Mutating a minibinder against a HicB family antitoxin

The target was a type II toxin-antitoxin system HicB family antitoxin from Bacteroidota.

Target sequence: MDIIIKVEASSDHLGAYAENLEGVTAGGSTVAELKKGILDCIEIQKELGNIEDMEYNLIYQYDTQSFLKYYGKIFTMPALERLTGINQKQLHHYIMGKSTPREQTKKKIETALHSLGEELIAFSL

Starting binder: MRRIRLEKQKKTIEIIEEMIKEKGLKNDKNLKLLTDRAEAFLDVSDDFEKSDEDPLFKISAIMSNQFLYIMKKILKEVKKQKKKKKQ

Folding the sequences together gives this model.
């Protein structure tokens, strides 16, 4: 069963909740900590009988501003510009909330980073 | 999004308190301390959810993890009390 985990973030912290599961929420300073917190919360809610004891497929979905705030500190703004083709000033406006990217722009960001992810998985050192 | 997380936690503490009552553990001092602590974290989180300031996001996320930790301790204590009752 697919579960959407909605993620919100600042440059150094994350918070999340499950859209389709009762009582599932967590925070963390890293994605790994956040994921562990979500899994721990799922087990608590199963033990309480508040959610069904079954296997869940978790899909982590960021809002775009949160994604750029958090990963902008990891990649840097120049790197995100190189990867996405979006000017650094415009990326900064998205982070500051001065403008909101349209759906086409969100898809452009997502596609660029998914492409990078596929390249990284495909090679070895 | 912080408001949704807080509401999920508030509902969870209600479920935990009902479970404690149904198991006959409402007067257990350790469980009362743990549930009082969990509610105190939610009260603090509720105050921060009313602020639009970005630095309060980090505090809210940390409080979510503290609430999770308290829930784990409550479940462990309930199991401990059930074991004692079987004797």
């Amino acid at each position: 069963m697919d579960i959407i985990i909605k993620v919100e973030a600042s440059s150094d912290h994350l918070g999340a909740y499950a859209e389709n599961l009762e009582g599932v929420t967590a925070g963390g300073s890293t994605v790994a900590e956040l994921k562990k917190g979500i899994l721990d919360c799922i087990e608590i809610q199963k033990e309480l009988g508040n959610i069904e004891d079954m296997e869940y497929n978790l899909i982590y979905q960021y809002d775009t501003q949160s994604f750029l705030k958090y990963y902008g500190k990891i990649f840097t703004m120049p790197a995100l510009e190189r990867l996405t083709g979006i000017n650094q000033k415009q990326l900064h406006h998205y982070i500051m909330g001065k403008s909101t990217p349209r759906e086409q722009t969100k898809k452009k960001i997502e596609t660029a980073l998914h492409s990078l992810g596929e390249e990284l998985i495909a090679f070895s050192l | 999004m912080r408001r949704i997380r807080l509401e999920k936690q508030k509902k969870t503490i209600e479920i935990i308190e009902e479970m404690i009552k149904e198991k006959g553990l409402k007067n257990d001092k350790n469980l009362k301390l743990l549930t009082d602590r969990a509610e105190a974290f939610l009260d603090v989180s509720d105050d921060f959810e009313k602020s639009d300031e970005d630095p309060l996001f980090k505090i809210s996320a940390i409080m979510s993890n503290q609430f999770l930790y308290i829930m784990k301790k409550i479940l462990k204590e309930v199991k401990k009390q059930k074991k004692k009752k079987k004797q």

All structures and outcomes here are model predictions, untested by experiment.

The first mutant had tyrosine in place of binder Ile16, which lay against target Leu48, and methionine in place of Leu75, which touched target Ile44, Glu47 and Leu48. The predicted outcome was a less stable complex than the starting design, which remained the incumbent. Met75 kept those partners and Tyr16 added target Ile44, but binder Lys8 lost its hydrogen bonds to the target backbone, perhaps the greater cost.

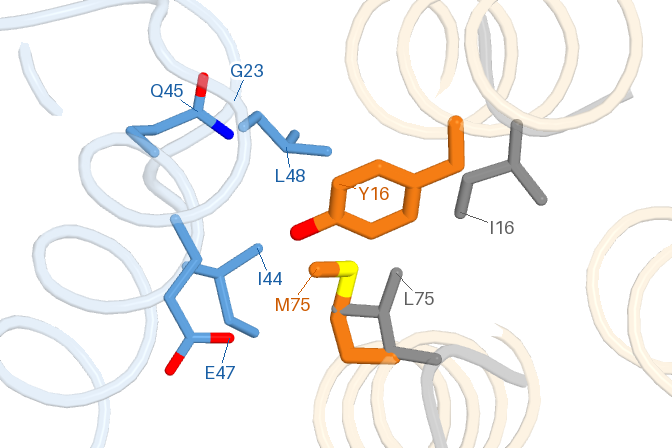
Tyrosine in place of Ile16 and methionine in place of Leu75 near target Ile44, Glu47 and Leu48, with old side chains gray, new ones orange and target residues blue. Only one of the repeated predictions is pictured each time, with dashes for its possible hydrogen bonds; the text goes by what most predictions agree on, which may be fewer bonds.

The next mutant had glutamate in place of binder Arg5, glutamine in place of Met19, valine in place of Ala61 and methionine in place of Leu75. Arg5 had formed a salt bridge with target Glu8 and rested on Gly15, Ala16, Tyr17 and Thr25. Met19 and Leu75 had shared target Leu48, while Ala61 grazed target His13, Leu14 and Gly27. Predicted engagement fell sharply, and no reliable pose emerged. Repulsion between the new glutamate and target Glu8 was one plausible cause.

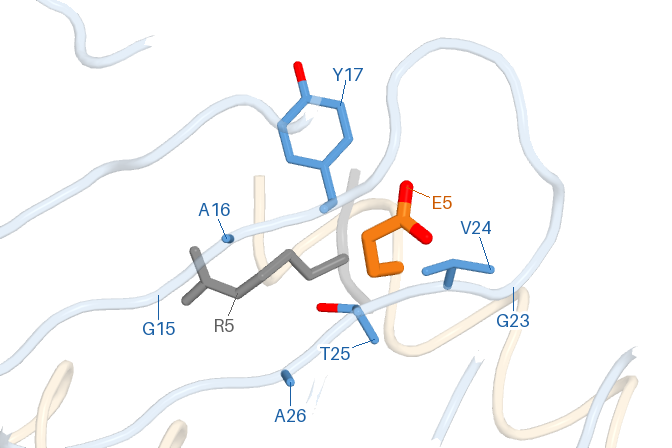
Glutamate in place of Arg5 near target Gly15, Ala16, Tyr17 and Thr25.

Glutamate in place of binder Arg5 was then paired with tyrosine in place of Lys79, the salt-bridge partner of target Glu47. These mutations yielded a much looser predicted binder, with an uncertain placement. Both removed a positive charge facing a target carboxylate, which probably mattered.

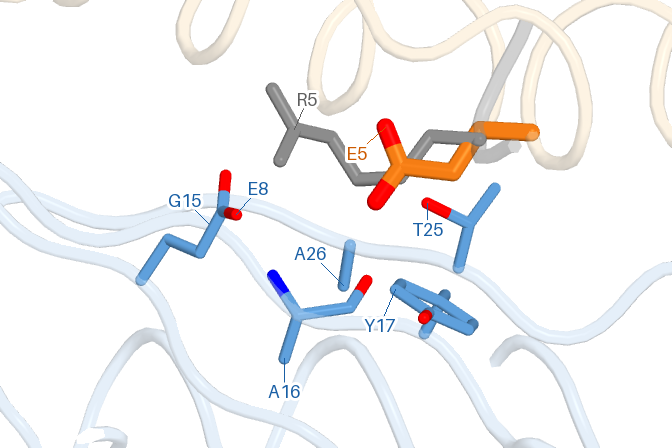
Glutamate in place of Arg5 near target Glu8, Tyr17 and Thr25.

Consider next phenylalanine in place of binder Ile4, which touched target Tyr17, with tyrosine in place of Phe57, which nestled among target Glu8, Ala9, Ser10, His13 and Leu14. Predicted binding worsened greatly, leaving no trustworthy structure. Either site may have been too closely fitted to accept a different shape or an added hydroxyl.

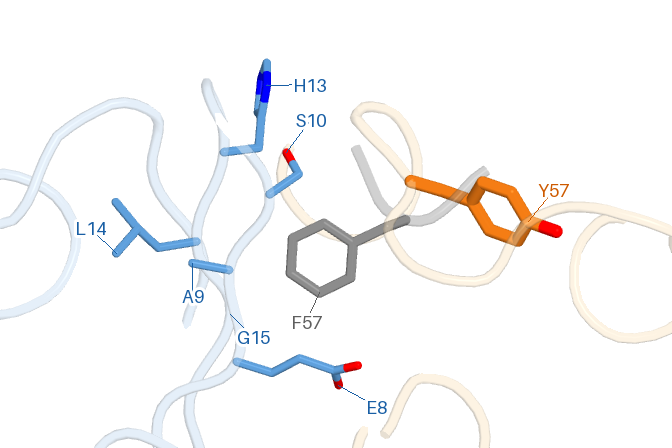
Tyrosine in place of Phe57 among target Glu8, Ala9, Ser10, His13 and Leu14.

Another mutant combined glutamate in place of binder Arg5, glutamate in place of Lys11, tryptophan in place of Phe57 and asparagine in place of Lys79. Lys11 had only brushed target Glu22, while Arg5, Phe57 and Lys79 met target Glu8, His13 and Glu47, respectively. The computed result was far weaker binding, without a dependable pose. Losing positive charge near so many target glutamates was a likely handicap.

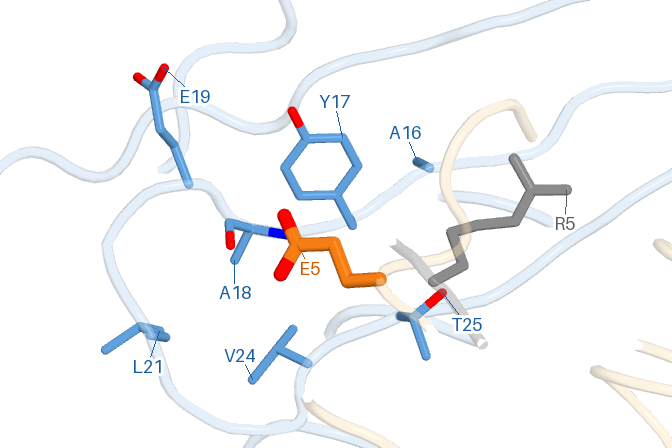
Glutamate in place of Arg5, overlaid on the incumbent's pose near target Ala16, Tyr17 and Thr25.

Isoleucine in place of binder Met1, which lay along target Lys6, Val7, Glu8 and Tyr17, came with lysine in place of the lightly engaged Ala61. The pair was predicted to destabilize the complex severely, and its geometry was unresolved. Lysine, like valine earlier, may have been too large for the gap beside target Leu14 and Gly27.

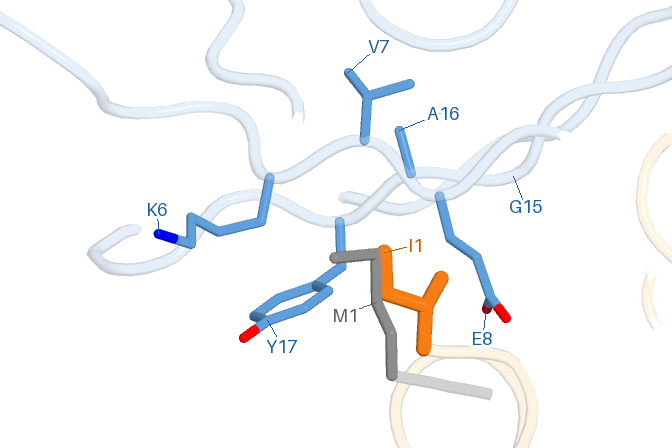
Isoleucine in place of Met1 near target Lys6, Val7, Glu8 and Tyr17.

The following mutant had lysine in place of binder Arg2, alanine in place of Ile4, glycine in place of Arg5 and tryptophan in place of Leu68. Arg2 had skimmed target Glu8, Ile4 and Arg5 had covered target Tyr17, and Leu68 had sat against target Gly37, Asp40, Cys41 and Ile44. Modelled engagement dropped far below the incumbent's, with no credible pose. The mutations plausibly stripped one patch of packing while crowding another.

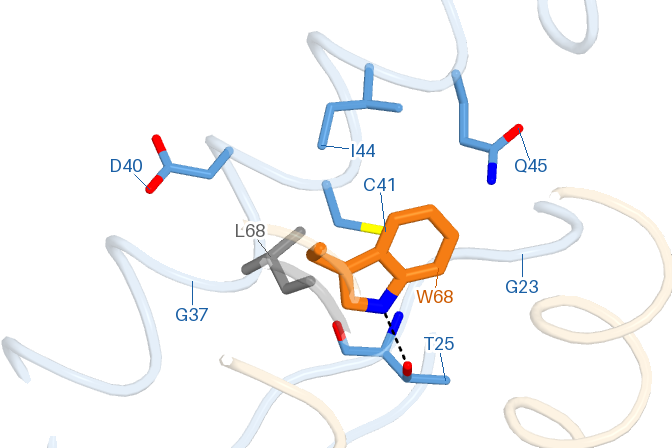
Tryptophan in place of Leu68 near target Gly37, Asp40, Cys41 and Ile44.

Tryptophan in place of binder Lys8 accompanied tyrosine in place of Lys72. Lys8 had touched target Tyr17 and Gly23 and hydrogen-bonded to the backbone of Ala18 and Leu21. Lys72 had paired with target Asp40 and touched Ile44, close to the like-charged Lys36. This yielded a far looser predicted binder that could not be placed with confidence. Aromatic rings were probably poor substitutes for flexible chains with charged tips.

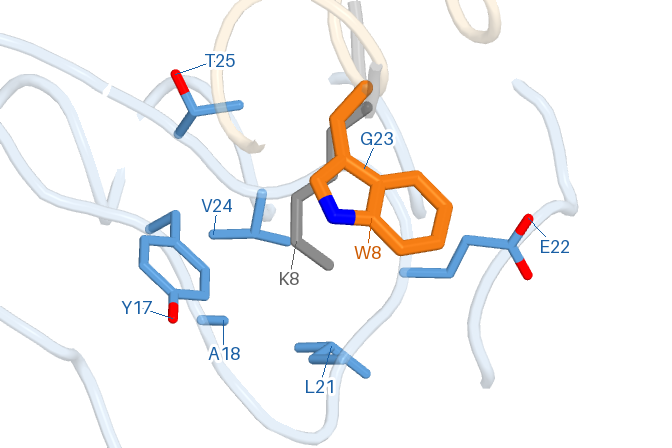
Tryptophan in place of Lys8 near target Tyr17, Ala18, Leu21 and Gly23.

Now consider tyrosine in place of binder Ile15, which touched target Asn50, and glutamine in place of Asn65, which hydrogen-bonded to target Glu33 and the Gly27 backbone. Predicted binding stayed about level, and the incumbent stood. Tyr15 added a hydrogen bond to target Glu22, while Gln65 kept the bond to Glu33 but lost the backbone one. Packing on target Ile44 also thinned, so gains and losses may have cancelled.

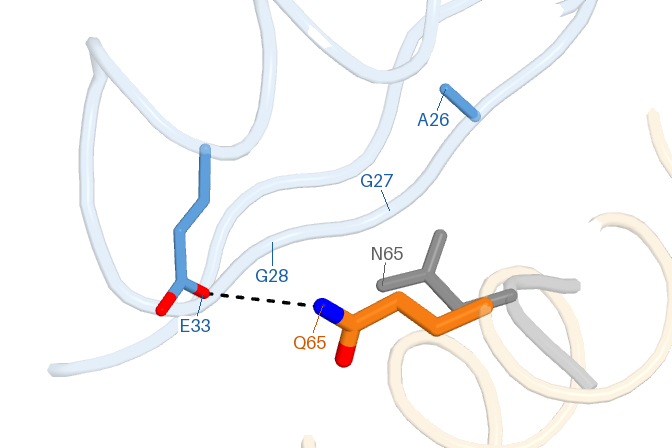
Glutamine in place of Asn65 near target Gly27 and Glu33.

Leucine in place of binder Ile4, beside target Tyr17, was combined with histidine in place of Lys79, opposite target Glu47. Computed binding was weaker. Leu4 hardly reached the tyrosine, His79 offered a hydrogen bond instead of a salt bridge, and binder Arg5 lost its pairing with target Glu8. Both ends of the interface seemed to have loosened.

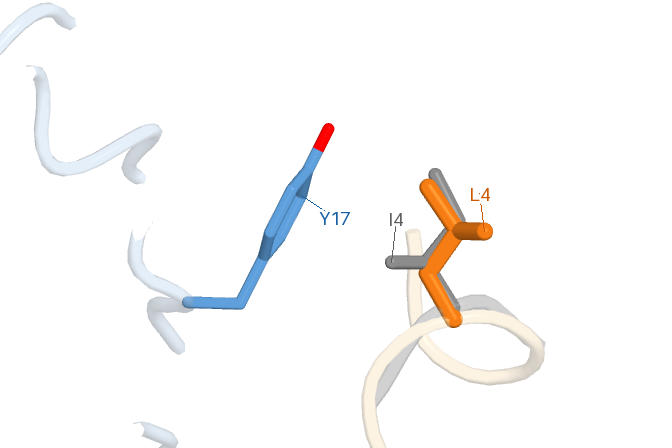
Leucine in place of Ile4 beside target Tyr17.

Next came asparagine in place of binder Asp54, aspartate in place of Phe57, lysine in place of Met71 and asparagine in place of Lys79. Asp54 and Lys79 had formed salt bridges with target Lys69 and Glu47, Phe57 had filled the site by target Leu14, and Met71 had touched target Ile44. The predicted outcome was a greatly destabilized complex of uncertain structure. Removing ion pairs while putting charges at packing positions was presumably costly.

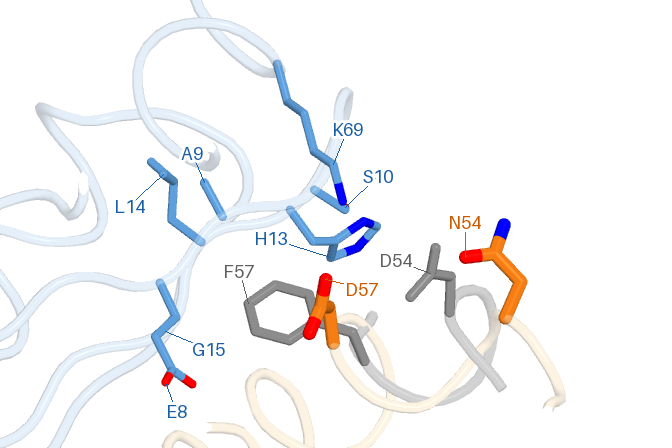
Aspartate in place of Phe57 and asparagine in place of Asp54 near target Glu8, His13, Leu14 and Lys69.

Phenylalanine in place of binder Lys8, the partner of the target backbone at Ala18 and Leu21, came with isoleucine in place of Ser51, which had no lasting target contact. Predicted engagement was greatly reduced, and no convincing pose formed. Position 8 was the likelier cause, since a phenyl ring cannot donate those hydrogen bonds.

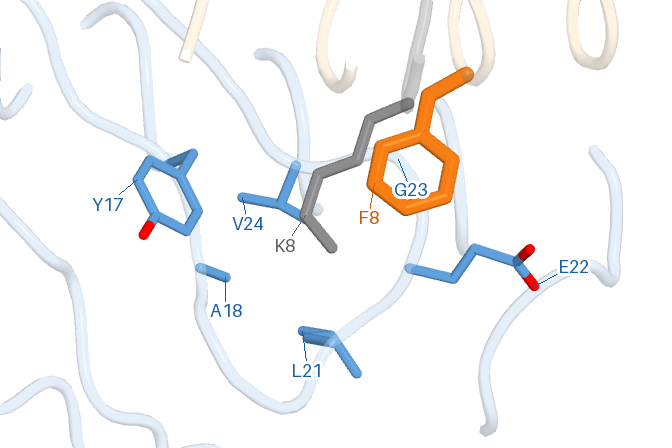
Phenylalanine in place of Lys8 near target Tyr17, Ala18 and Leu21.

Phenylalanine in place of binder Lys11, at the fringe of target Glu22, was paired with serine in place of Ala61, just within reach of target His13, Leu14 and Gly27. Together they yielded a tighter predicted binder, which became the incumbent. Phe11 lay against target Glu22 and Asn50, while Ser61 touched target His13 and hydrogen-bonded to the backbone of Leu14 and Gly28. Serine apparently fitted where valine and lysine might not, though the credit could not be divided between the mutations. The gain came despite the loss of binder Arg5's salt bridge.

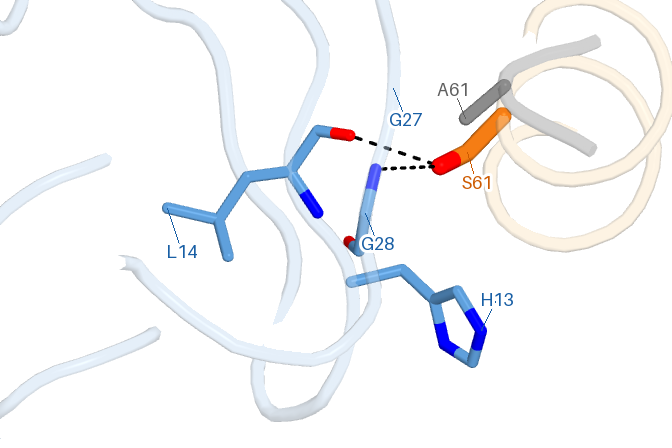
Serine in place of Ala61 near target His13, Leu14, Gly27 and Gly28.

On this new background, consider serine in place of binder Ile15, next to target Asn50, and valine in place of Leu75, which spanned target Ile44, Glu47 and Leu48. Predicted binding hardly moved, and neither mutation was kept. Ser15 hydrogen-bonded to target Asn50, while Val75 retained only Glu47. New contacts from binder Thr12 and Lys72 may have compensated.

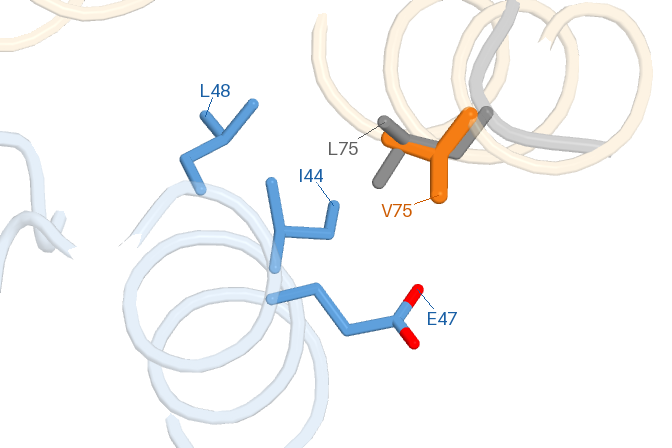
Valine in place of Leu75 near target Ile44, Glu47 and Leu48.

A further mutant had leucine in place of binder Arg5, methionine in place of Ile16, glutamine in place of Met71 and histidine in place of Lys79. The old residues had, respectively, covered the target strand around Tyr17, touched Leu48, grazed Ile44 and paired with Glu47. The calculation gave weaker binding. Gln71 gained hydrogen bonds to target Gly23 and Gln45, but Leu5 lost target Thr25, Met16 disengaged and His79 scarcely reached target Glu47. Those losses probably dominated.

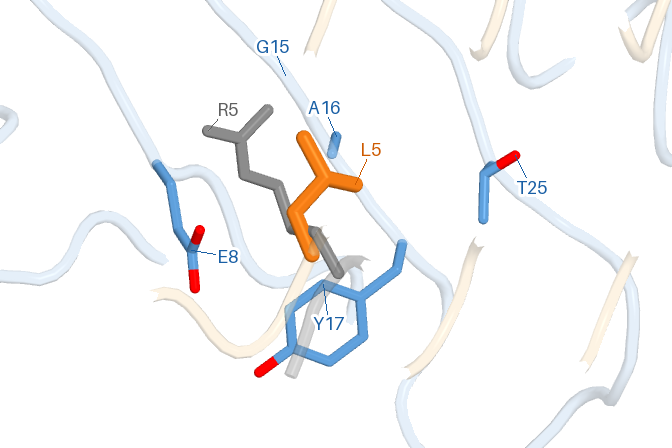
Leucine in place of Arg5 near target Glu8, Tyr17 and Thr25, with the old binder overlaid on the new pose.

Then came serine in place of binder Arg2, aspartate in place of Glu18, alanine in place of Ser64 and asparagine in place of Leu68. Arg2 had skimmed target Glu8, Glu18 had no steady partner, Ser64 had brushed target Ala26 and Gly27, and Leu68 had touched target Gly37, Asp40 and Cys41. The set was predicted to stabilize the complex, and all four mutations entered the incumbent. Ser2 hydrogen-bonded to target Glu8, Ala64 settled against target Ala26, and Asn68 bonded to the target Thr25 backbone while still touching Cys41. Asp18 remained unengaged, and binder Arg5 regained its salt bridge. Compact side chains may have let the target's strands fit more closely.

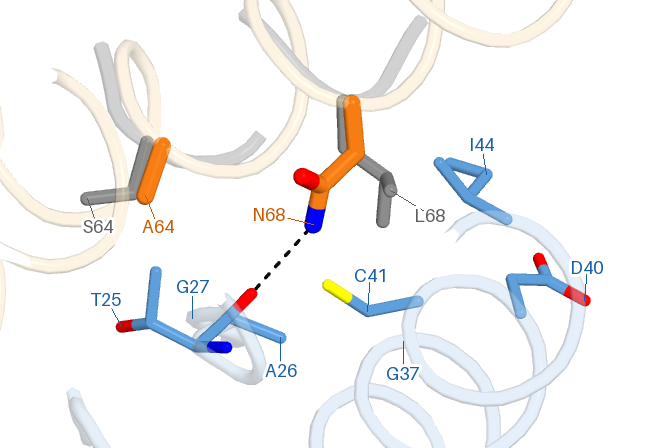
Asparagine in place of Leu68 and alanine in place of Ser64 near target Thr25, Ala26 and Cys41.

The next mutant carried aspartate in place of binder Ser2, methionine in place of Arg5, isoleucine in place of Thr12 and alanine in place of Ile62. Ser2 and Arg5 had held target Glu8, Thr12 had hydrogen-bonded to target Gln45, and Ile62 had grazed target His13. Predicted engagement fell far short of the incumbent's. Asp2 scarcely met target Glu8, Met5 packed without a salt bridge, Ile12 shifted to target Thr25, and Ala62 made no steady contact. Binder Lys8 also lost its backbone bonds, so depleted polar contacts were the likely explanation.

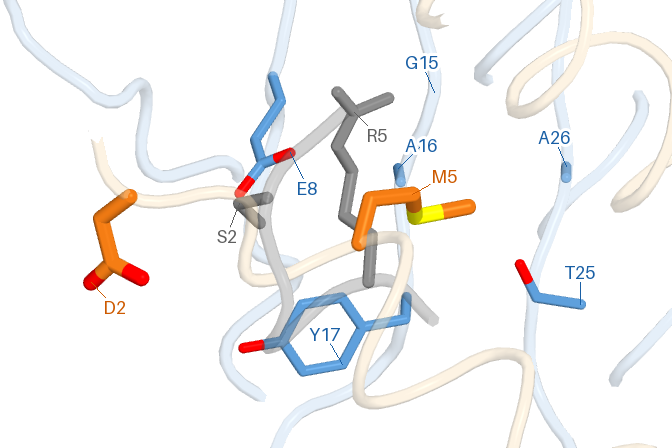
Methionine in place of Arg5 and aspartate in place of Ser2 near target Glu8 and Tyr17, with the old binder overlaid on the new pose.

Leucine in place of binder Ile4 was paired with glutamate in place of Lys8. Both old residues had touched target Tyr17, and Lys8 had also bonded to the target backbone at Ala18 and Leu21. The pair yielded a much looser predicted binder. Leu4 disengaged, the new glutamate moved to target Glu22 and Gly23, and binder Arg5 lost its salt bridge. A carboxylate presumably could not replace lysine as a donor to backbone carbonyls.

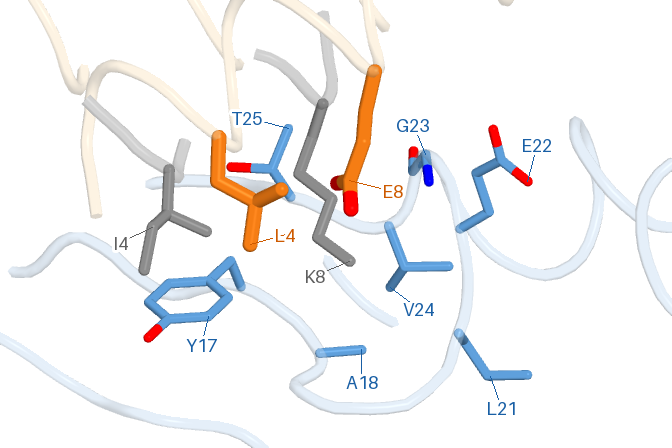
Glutamate in place of Lys8 and leucine in place of Ile4 near target Tyr17, Ala18, Leu21 and Glu22.

Consider lysine in place of binder Glu22, which had no steady target partner, with valine in place of Asn65, which touched target Gly27 and bonded to its backbone. Predicted binding improved, and this mutant became the incumbent. Lys22 stayed out of contact, Val65 rested on target Gly27 without the hydrogen bond, and binder Phe11 extended to target Gly23. These contacts did not clearly explain the gain, although added positive charge might have suited the acidic target surface.

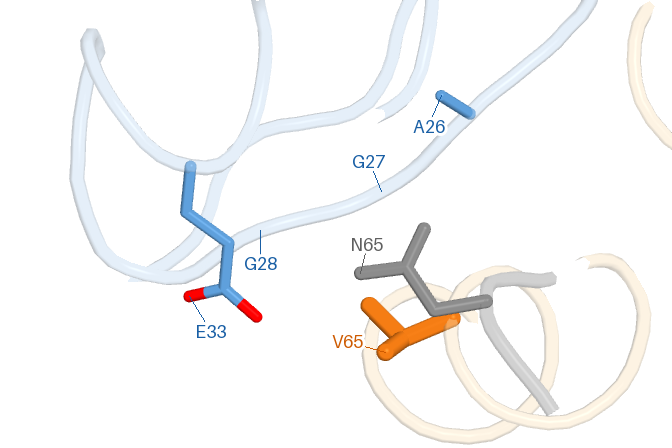
Valine in place of Asn65 near target Ala26, Gly27, Gly28 and Glu33.

That mutant was the best design overall, with a confidently modelled interface and far better predicted binding than the start. It carried forward Ser2, Phe11, Asp18, Lys22, Ser61, Ala64, Val65 and Asn68.

Final binder: MSRIRLEKQKFTIEIIEDMIKKKGLKNDKNLKLLTDRAEAFLDVSDDFEKSDEDPLFKISSIMAVQFNYIMKKILKEVKKQKKKKKQ

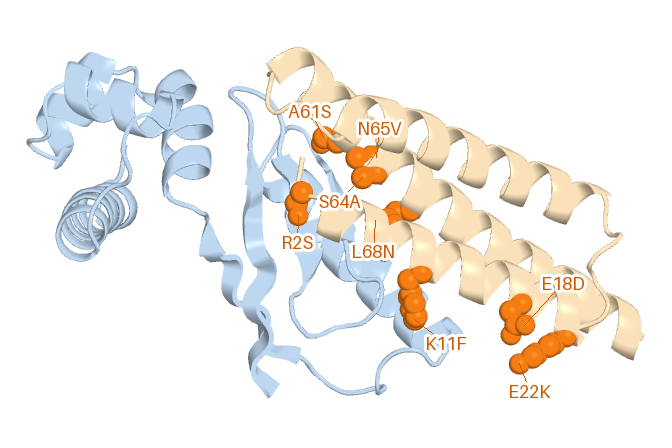
The final complex, with the target pale blue, the binder pale orange and side chains that differ from the start as orange spheres.

Since mutations always came in groups, the lessons for single positions were inferences. On the binder's first helix, the predictions favored Ile4 and Arg5 over target Tyr17, Lys8 donating hydrogen bonds to the target backbone, and Phe11 against target Glu22 and Asn50. On its third helix, they favored Phe57 beside target His13 and Leu14, followed by compact residues along the target's strands: serine at 61 and asparagine at 68 to bond to backbone, and alanine at 64 and valine at 65 to pack. Binder Ile16, Met19, Met71 and Leu75 covered target Ile44 and Leu48, flanked by binder Lys72 and Lys79 pairing with target Asp40 and Glu47.

Binder position 15 appeared tolerant, and position 75 accepted valine in one mutant. The predictions argued against replacing binder Ile4, Arg5, Lys8, Phe57 or Lys79, against negative charge facing the target's glutamates, and against bulky side chains at binder positions 61 and 68.